# Design review: a minibinder against a Pseudoalteromonas protein

The target was a sulfatase-modifying factor enzyme-like domain-containing protein from Pseudoalteromonas, possibly a single domain of it: MFDKNDAIAYAEWFSDKTAQTYRLPTEVEWEYAARSGTETEYPWGNETGKNLANCGWCGSEWSNKRTAPVGSFSANAFGLYDTVGNVWEWASSTGNKKDAVVRGGAWNFASSLARASTRLILAPDFRANYIGFRLMSER

The starting binder had 90 residues: QRLREVKAKFRAFRQTIENADIELEFFVDENGVPRGRITVSDADDPSGSNSLTVEVELGGSAFEVMEAAAELAEEQGANLTITIPAEFLQ

Predicted starting complex, target first:
Amino acid sequence: MFDKNDAIAYAEWFSDKTAQTYRLPTEVEWEYAARSGTETEYPWGNETGKNLANCGWCGSEWSNKRTAPVGSFSANAFGLYDTVGNVWEWASSTGNKKDAVVRGGAWNFASSLARASTRLILAPDFRANYIGFRLMSER
Amino acid sequence: QRLREVKAKFRAFRQTIENADIELEFFVDENGVPRGRITVSDADDPSGSNSLTVEVELGGSAFEVMEAAAELAEEQGANLTITIPAEFLQ
């Protein structure tokens, strides 16, 4: 389980290890990637469907239970997995260092909360098994 | 709960504006009671004063209020921001 500061520290460590710049995405970057060129509620359309993502009551094997293995669902048009559900993902907020935001929903949150535009603001030291992150490369 | 009544008020307000933002803030009031504050605001009003705010007592479940706010945001094409302070999470 990673709080926001753990995620940032991991990005710094990984950047040093690989000699490349990695960081948390901004909210704008995260949302752009999650939408993957669509304006629909989800990358696949406007309906939750069944077993299309690991969110609460979404009909996946892991809904309301735990995270799913990577690759259990289709990638979006940009080739990204699990931008809907599975775990909320830390993003960097523009301008406000005390606020910590997560995006994307999680395995125990309903699909209505997993829309690309939904923002959940938490304490930066909050930890849970439904919160993670992904890094972006500036290259 | 009176979430249907709250939703009806927000739907009426939404019709008076073109673009909406929805905010849900959880807090514990001065008496230790957990509450939610739902605000629908005119996204095109830089002052932020063209808005409707309703506070609700949560009883035992924050998820129901979160889902209600999310359903309103979906219906209204609005961005949704939810704030949960550390002392509120269990």
């Amino acid at each position: 389980m990673f709080d926001k500061n753990d995620a940032i520290a991991y990005a710094e460590w990984f950047s040093d290890k690989t000699a490349q710049t990695y960081r948390l995405p901004t909210e704008v970057e995260w949302e752009y990637a999650a939408r993957s060129g669509t304006e629909t509620e989800y990358p696949w359309g406007n309906e939750t469907g069944k077993n299309l993502a690991n969110c609460g009551w979404c009909g996946s094997e892991w809904s309301n239970k735990r995270t799913a293995p990577v690759g259990s669902f289709s990638a979006n048009a940009f080739g990204l997995y699990d931008t809907v559900g599975n775990v909320w993902e830390w993003a960097s907020s523009t301008g406000n260092k005390k606020d910590a935001v997560v995006r994307g929903g999680a395995w125990n949150f309903a699909s209505s909360l997993a829309r690309a535009s939904t923002r959940l603001i938490l304490a930066p030291d909050f930890r849970a098994n439904y919160i993670g992150f992904r890094l972006m490369s500036e290259r | 709960q009176r979430l249907r009544e709250v939703k009806a008020k927000f739907r009426a307000f939404r019709q008076t504006i073109e673009n909406a933002d929805i905010e849900l803030e959880f807090f514990v009031d001065e008496n230790g009671v957990p509450r939610g504050r739902i605000t629908v605001s005119d996204a095109d009003d830089p002052s932020g004063s063209n808005s409707l705010t309703v506070e609700v007592e949560l009883g035992g479940s924050a998820f129901e209020v979160m889902e209600a706010a999310a359903e309103l945001a979906e219906e209204q094409g609005a961005n949704l921001t939810i704030t949960i302070p550390a002392e509120f999470l269990q």

The site had two parts. In one, the binder's fourth strand ran alongside the target strand from Arg119 to Leu122. Binder Leu80, Ile82 and Ile84 made backbone hydrogen bonds there, Thr81 and Thr83 rested against target Ile121, and binder Leu89 reached from the following loop to target Phe126. In the other, the binder's second helix laid Phe63, Met66 and Ala70 across a patch formed by target Phe109, Ser112 and Leu113, with binder Glu74 near target Glu41.

All structures and binding effects described here came from model predictions, and none is an experimental finding. Each trial introduced mutations into the best binder so far, called the template.

1. L80Y replaced a strand leucine whose backbone was hydrogen-bonded to that of target Arg119. The prediction was that, should it be adopted, the target would be held far more weakly. The variant could not be placed reliably on the target. Tyrosine can make the same backbone bond, so its bulky ring was the likelier difficulty.

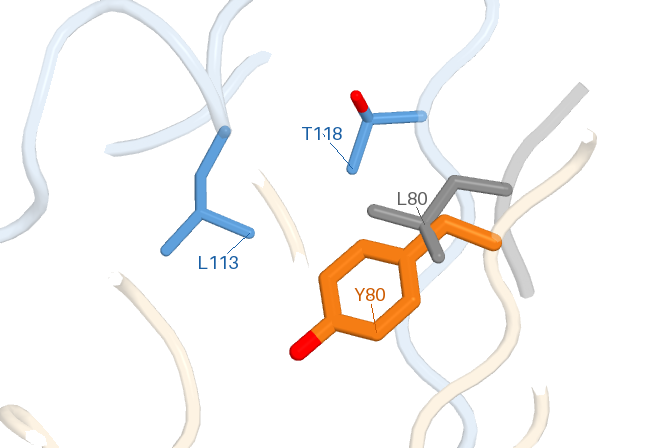
L80Y near target Leu113 and Thr118, with the old side chain in gray, the new one in orange and target residues in blue. Only one of the repeated predictions is pictured each time, with dashes for its possible hydrogen bonds; the discussion ignores those that don't recur across predictions.

2. A70T changed a helix alanine that sat against target Ser112 and Leu113. The mutation seemed to diminish predicted affinity sharply, and no dependable binding arrangement emerged. Threonine branches right next to the backbone, and there was probably too little room for that where the helix approached the target so closely.

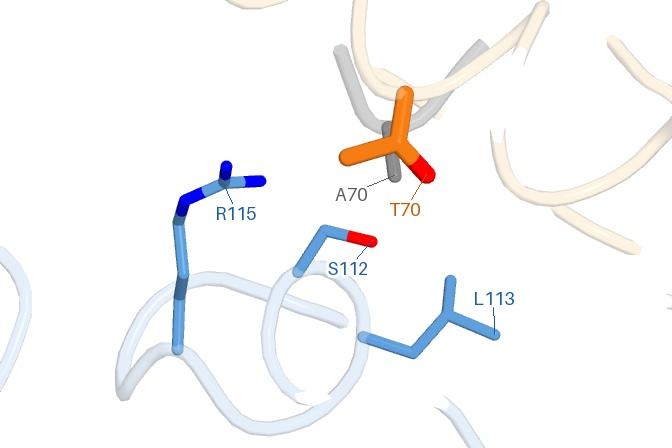
A70T beside target Ser112, Leu113 and Arg115.

3. M66K/E67P altered adjacent helix residues: Met66 lay against target Phe109, while Glu67 only grazed target Trp57 and Ala110. Given this pair, the binder was expected to bind far worse, and its position became uncertain. Lysine put a charge at a hydrophobic contact and proline tends to break helices, so either could have been responsible.

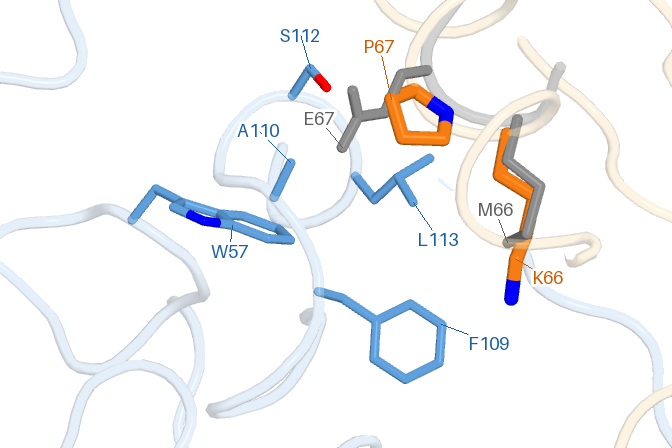
M66K/E67P with target Trp57, Phe109, Ala110, Ser112 and Leu113.

4. I82W changed the middle of the paired strand, where Ile82 made backbone hydrogen bonds with target Arg119 and Ile121 and pressed its side chain against Leu120. The variant was modelled as associating far less readily than the template, with no trustworthy complex. The large indole may have kept the strands too far apart to pair.

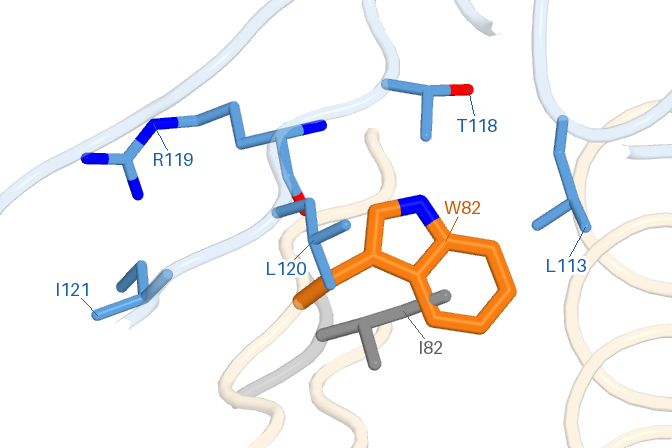
I82W, superimposed on the template, with target Leu113 and Thr118 through Ile121.

5. Q76M replaced a glutamine in the second helix that had no consistent contact with the target. With it in place, the binder was predicted to bind better, and Q76M entered the template. Met76 made no consistent contact either, so the interface did not explain the gain. An effect on the binder's own packing was one possibility.

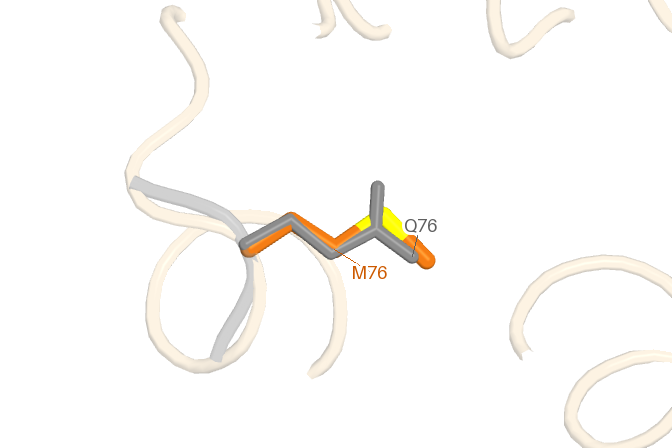
Q76M, with no target residue near enough to be drawn.

6. A70L/L80E/I82F/I84A touched both parts of the site. Ala70 met target Ser112 and Leu113, and in this template its backbone also bonded to Arg115. The three strand residues paired with target Arg119 and Ile121, and the isoleucines between them covered Leu120 and Leu122. Were the set adopted, the computed hold on the target would be far weaker. No reliable placement was found. Crowding at 70 and 82, a new charge at 80 and lost hydrophobic surface at 84 were all plausible causes.

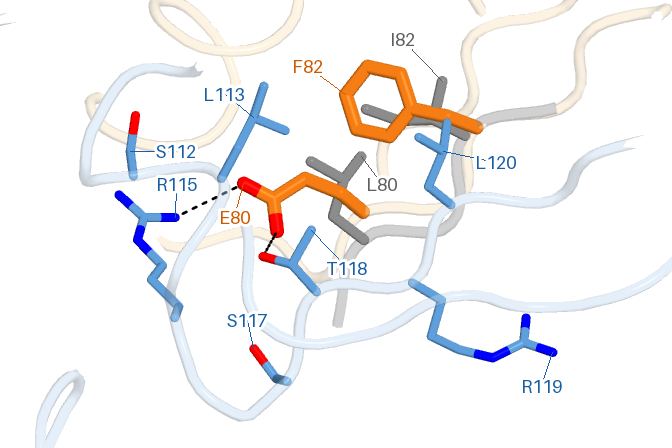
I82F and L80E with target residues including Leu113, Arg115, Arg119 and Leu120.

7. E74G/I82S replaced Glu74, which lightly brushed target Glu41, Asn46 and Arg115, and Ile82, which lay against target Leu120 in the strand pairing. The pair appeared to reduce modelled affinity greatly and left the binding geometry unresolved. Serine probably gave up hydrophobic packing, while glycine may have loosened the helix. Their effects could not be separated.

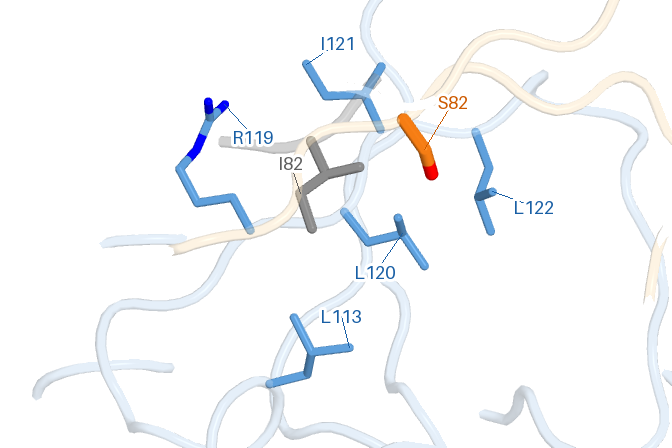
I82S with target Leu113 and Arg119 through Leu122.

8. M66L/I82F exchanged hydrophobic residues at Met66, now in contact with target Phe109 and Leu113, and at Ile82, next to target Leu120. A binder given both was predicted to bind far worse and had no convincing docked position. Hydrophobicity alone was apparently not enough: at least one of these positions seemed to need a particular shape.

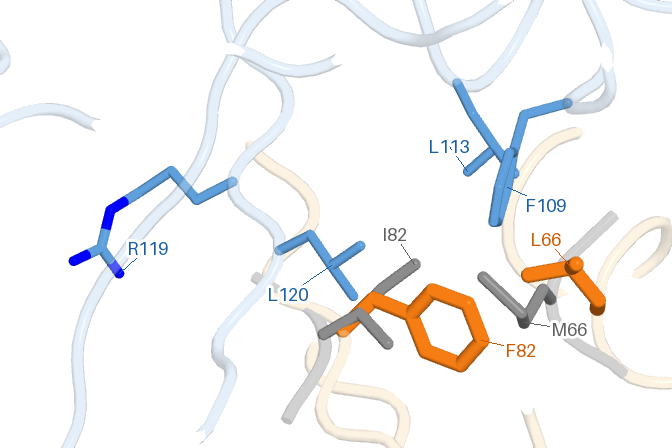
M66L/I82F with target Phe109, Leu113, Arg119 and Leu120.

9. E67K/I84F reversed the charge of Glu67, which rested on target Ala110, and enlarged Ile84, which touched target Leu120 and Leu122 and bonded to the backbone of Ile121. Predicted engagement fell far below the template's, and the complex could not be modelled with confidence. The ring may have fitted poorly against the target leucines, although the charge reversal could also have contributed.

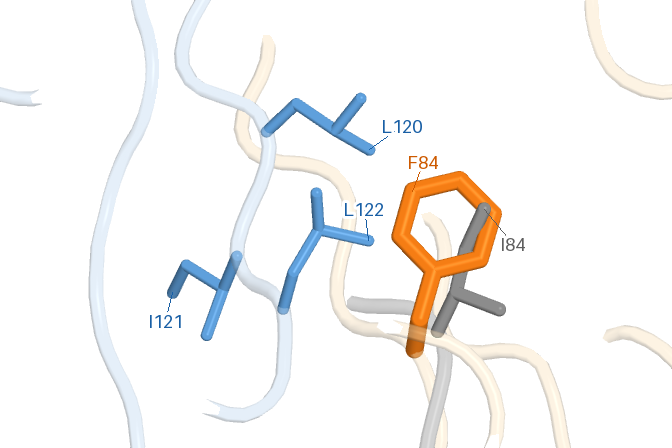
I84F, superimposed on the template, with target Leu120, Ile121 and Leu122.

10. A70S added a hydroxyl to the alanine that contacted target Ser112, Leu113 and Arg115. With serine in place, the binder was expected to bind worse, though the drop was smaller than with threonine. Ser70 hydrogen-bonded to the backbone and side chain of target Ser112 and still touched Leu113, but its backbone bond to Arg115 disappeared, as did the contact between binder Glu67 and target Ala110. The new bonds perhaps failed to repay the cost of stripping water from a hydroxyl and fitting it into a tight space.

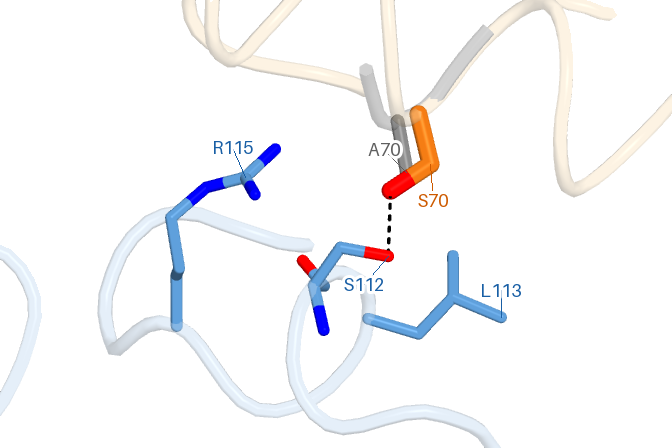
A70S beside target Ser112, Leu113 and Arg115.

11. A70L/E74M put sizeable hydrophobic side chains in place of Ala70, against target Ser112 and Leu113, and Glu74, at the fringe of target Glu41, Asn46 and Arg115. Should both be adopted, the model indicated, the target would be held much more weakly. The binder found no well-defined position. Leucine at 70 was the stronger suspect, since even serine and threonine had been disfavored there, but it was not tested alone.

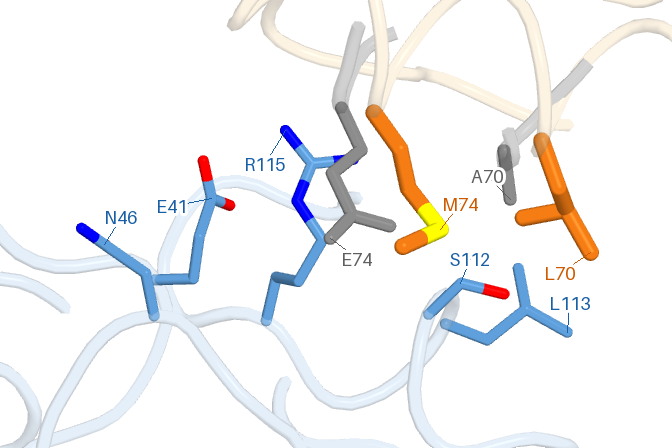
A70L/E74M with target Glu41, Asn46, Ser112, Leu113 and Arg115.

12. L89I swapped the loop leucine lying on target Phe126 for its isomer. It seemed to leave predicted affinity about the same, and the template kept leucine. Ile89 still met Phe126, suggesting that this peripheral contact accepted either shape. The backbone bond from binder Ala70 to target Arg115 was lost without evident cost.

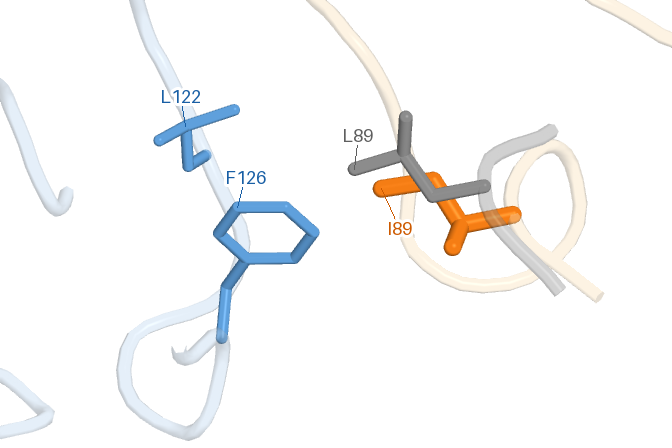
L89I near target Leu122 and Phe126.

13. M66V/E74K/N79T/T81Q spanned helix and strand. Met66 covered target Phe109 and Leu113, Glu74 skimmed target Glu41, Asn46 and Arg115, and Asn79 just reached target Ser117. Thr81 hydrogen-bonded to target Arg119 and leaned on both it and Ile121. Given all four, the binder was computed to bind far worse, with no credible placement. Valine's short reach and poor fit to helices offered one explanation, and loss of the threonine contacts another.

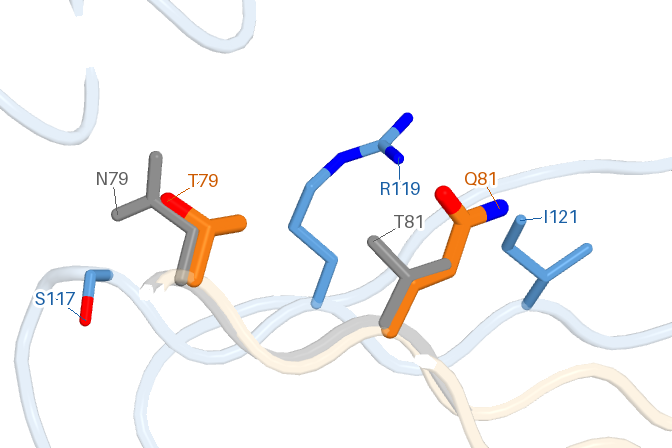
T81Q and N79T, superimposed on the template, with target Ser117, Arg119 and Ile121.

14. F63Y added a hydroxyl to the helix phenylalanine that lay against target Phe109. The variant was predicted to associate more readily than the template, and F63Y was carried forward with Q76M. Tyr63 kept the Phe109 contact, reached target Trp57 and Leu113, and hydrogen-bonded to the backbone of Ala110. Broader packing and a partner for the hydroxyl presumably outweighed the loss of binder Glu67's contact with Ala110 and binder Ala70's bond to target Arg115.

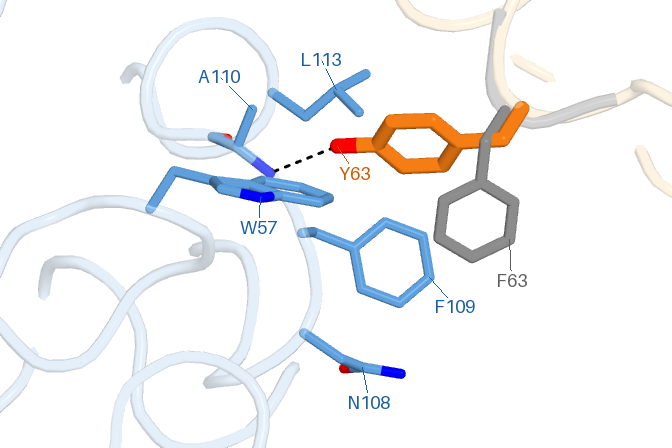
F63Y among target Trp57, Asn108, Phe109, Ala110 and Leu113.

15. E57D/M66A shortened binder Glu57, a third-strand residue with no lasting target contact, and Met66, which spanned target Phe109 and Leu113. Modelled engagement was greatly reduced relative to the template. Ala66 no longer reached Phe109 and scarcely met Leu113, and binder Tyr63 lost its contact with Leu113 too. This pointed to a gap left by the methionine, though an effect of E57D on the fold was not excluded.

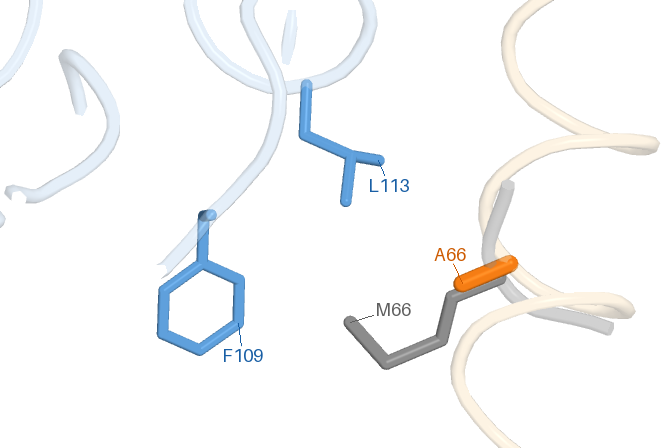
M66A opposite target Phe109 and Leu113.

16. G36A/E74Q changed Gly36, in the second strand and without regular target contact, and Glu74, which in this template lay against target Arg115 and close to the like charge of Glu41. With both in place, the binder was expected to bind better, and both joined the template. Gln74 kept the Arg115 contact without the negative charge, which probably relieved repulsion. Ala36 gained no target contact but could have steadied the fold, so neither mutation earned sole credit.

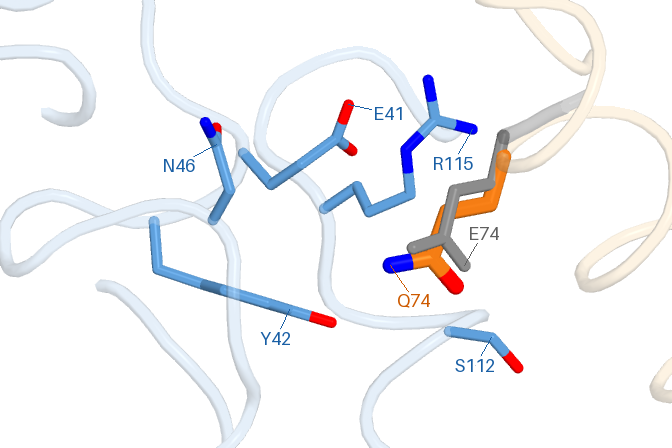
E74Q with target Glu41, Tyr42, Asn46, Ser112 and Arg115.

17. Y63R/E71K/A78M/L80Q ran from helix to strand. Tyr63 contacted target Trp57, Phe109, Ala110 and Leu113, and Glu71 grazed target Ser112. The backbones of loop residue Ala78 and of Leu80 bonded to target Arg115 and Arg119, respectively. With the set adopted, the target was predicted to be held more tightly, and all four were kept. Arg63 lay on Phe109 and hydrogen-bonded to the backbone of target Asn108, while Lys71, Met78 and Gln80 retained their predecessors' contacts. Binder Glu67 regained target Ala110, binder Asn79 settled against target Ser117 with a hydrogen bond, and binder Ile84 lost contact with target Leu120. Arginine, like tyrosine, offered a packing surface with a polar tip, but the gain could not be assigned to any one mutation.

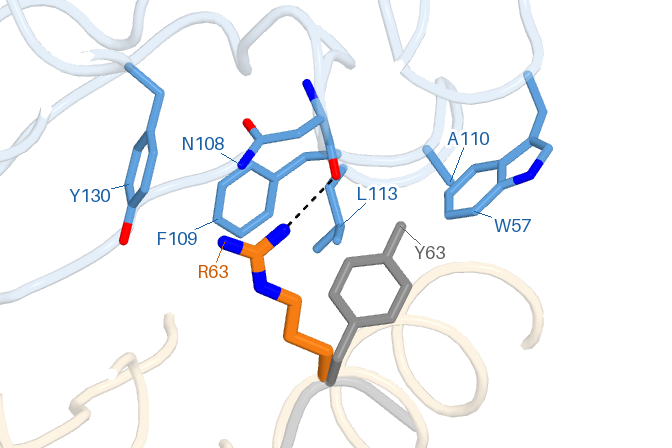
Y63R with target Trp57, Asn108, Phe109, Ala110, Leu113 and Tyr130.

The best design carried G36A/F63R/E71K/E74Q/Q76M/A78M/L80Q and was predicted to bind far better than the starting binder, through a confidently modelled interface: QRLREVKAKFRAFRQTIENADIELEFFVDENGVPRARITVSDADDPSGSNSLTVEVELGGSAREVMEAAAKLAQEMGMNQTITIPAEFLQ

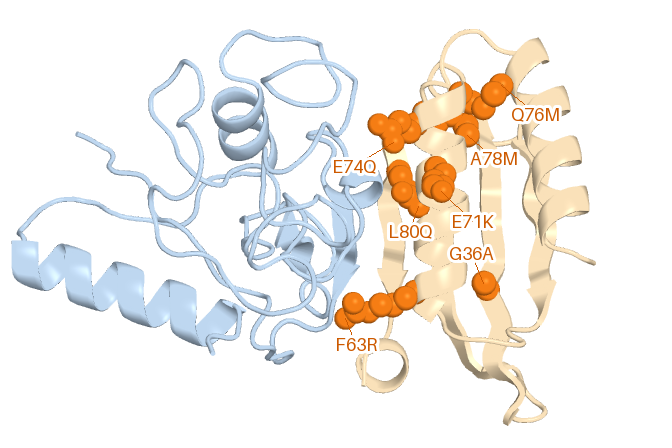
The whole final complex, with the target in pale blue, the binder in pale orange and side chains that differ from the start as orange spheres.

The predictions favored a binder that paired a strand with target Arg119 and Ile121 through the backbones of positions 80, 82 and 84. Isoleucine remained the choice at 82, against target Leu120, and at 84, although 84 was changed only in combination. Position 80 accepted leucine or glutamine. In the final model, binder Asn79 and Thr81 added hydrogen bonds to target Ser117 and Arg119, and binder Ala86 and Leu89 covered target Phe126. Isoleucine served about as well at 89.

On the binder's helix, the predictions favored a small alanine at 70 and a long, flexible methionine at 66 over target Phe109 and Leu113. Position 63 suited a side chain able both to lie on Phe109 and to hydrogen-bond to nearby target backbone, as tyrosine and arginine did. The best designs had neutral glutamine at 74, which avoided repelling target Glu41 and, in the final model, bonded to target Tyr42.

The clearest things to avoid, on these predictions, were tyrosine at binder position 80, tryptophan at 82 and side chains larger than alanine at 70. Every variant that replaced Met66, Ile82 or Ile84, or put proline or glycine into the helix, was also predicted to bind far worse, though most of that evidence came from combined mutations.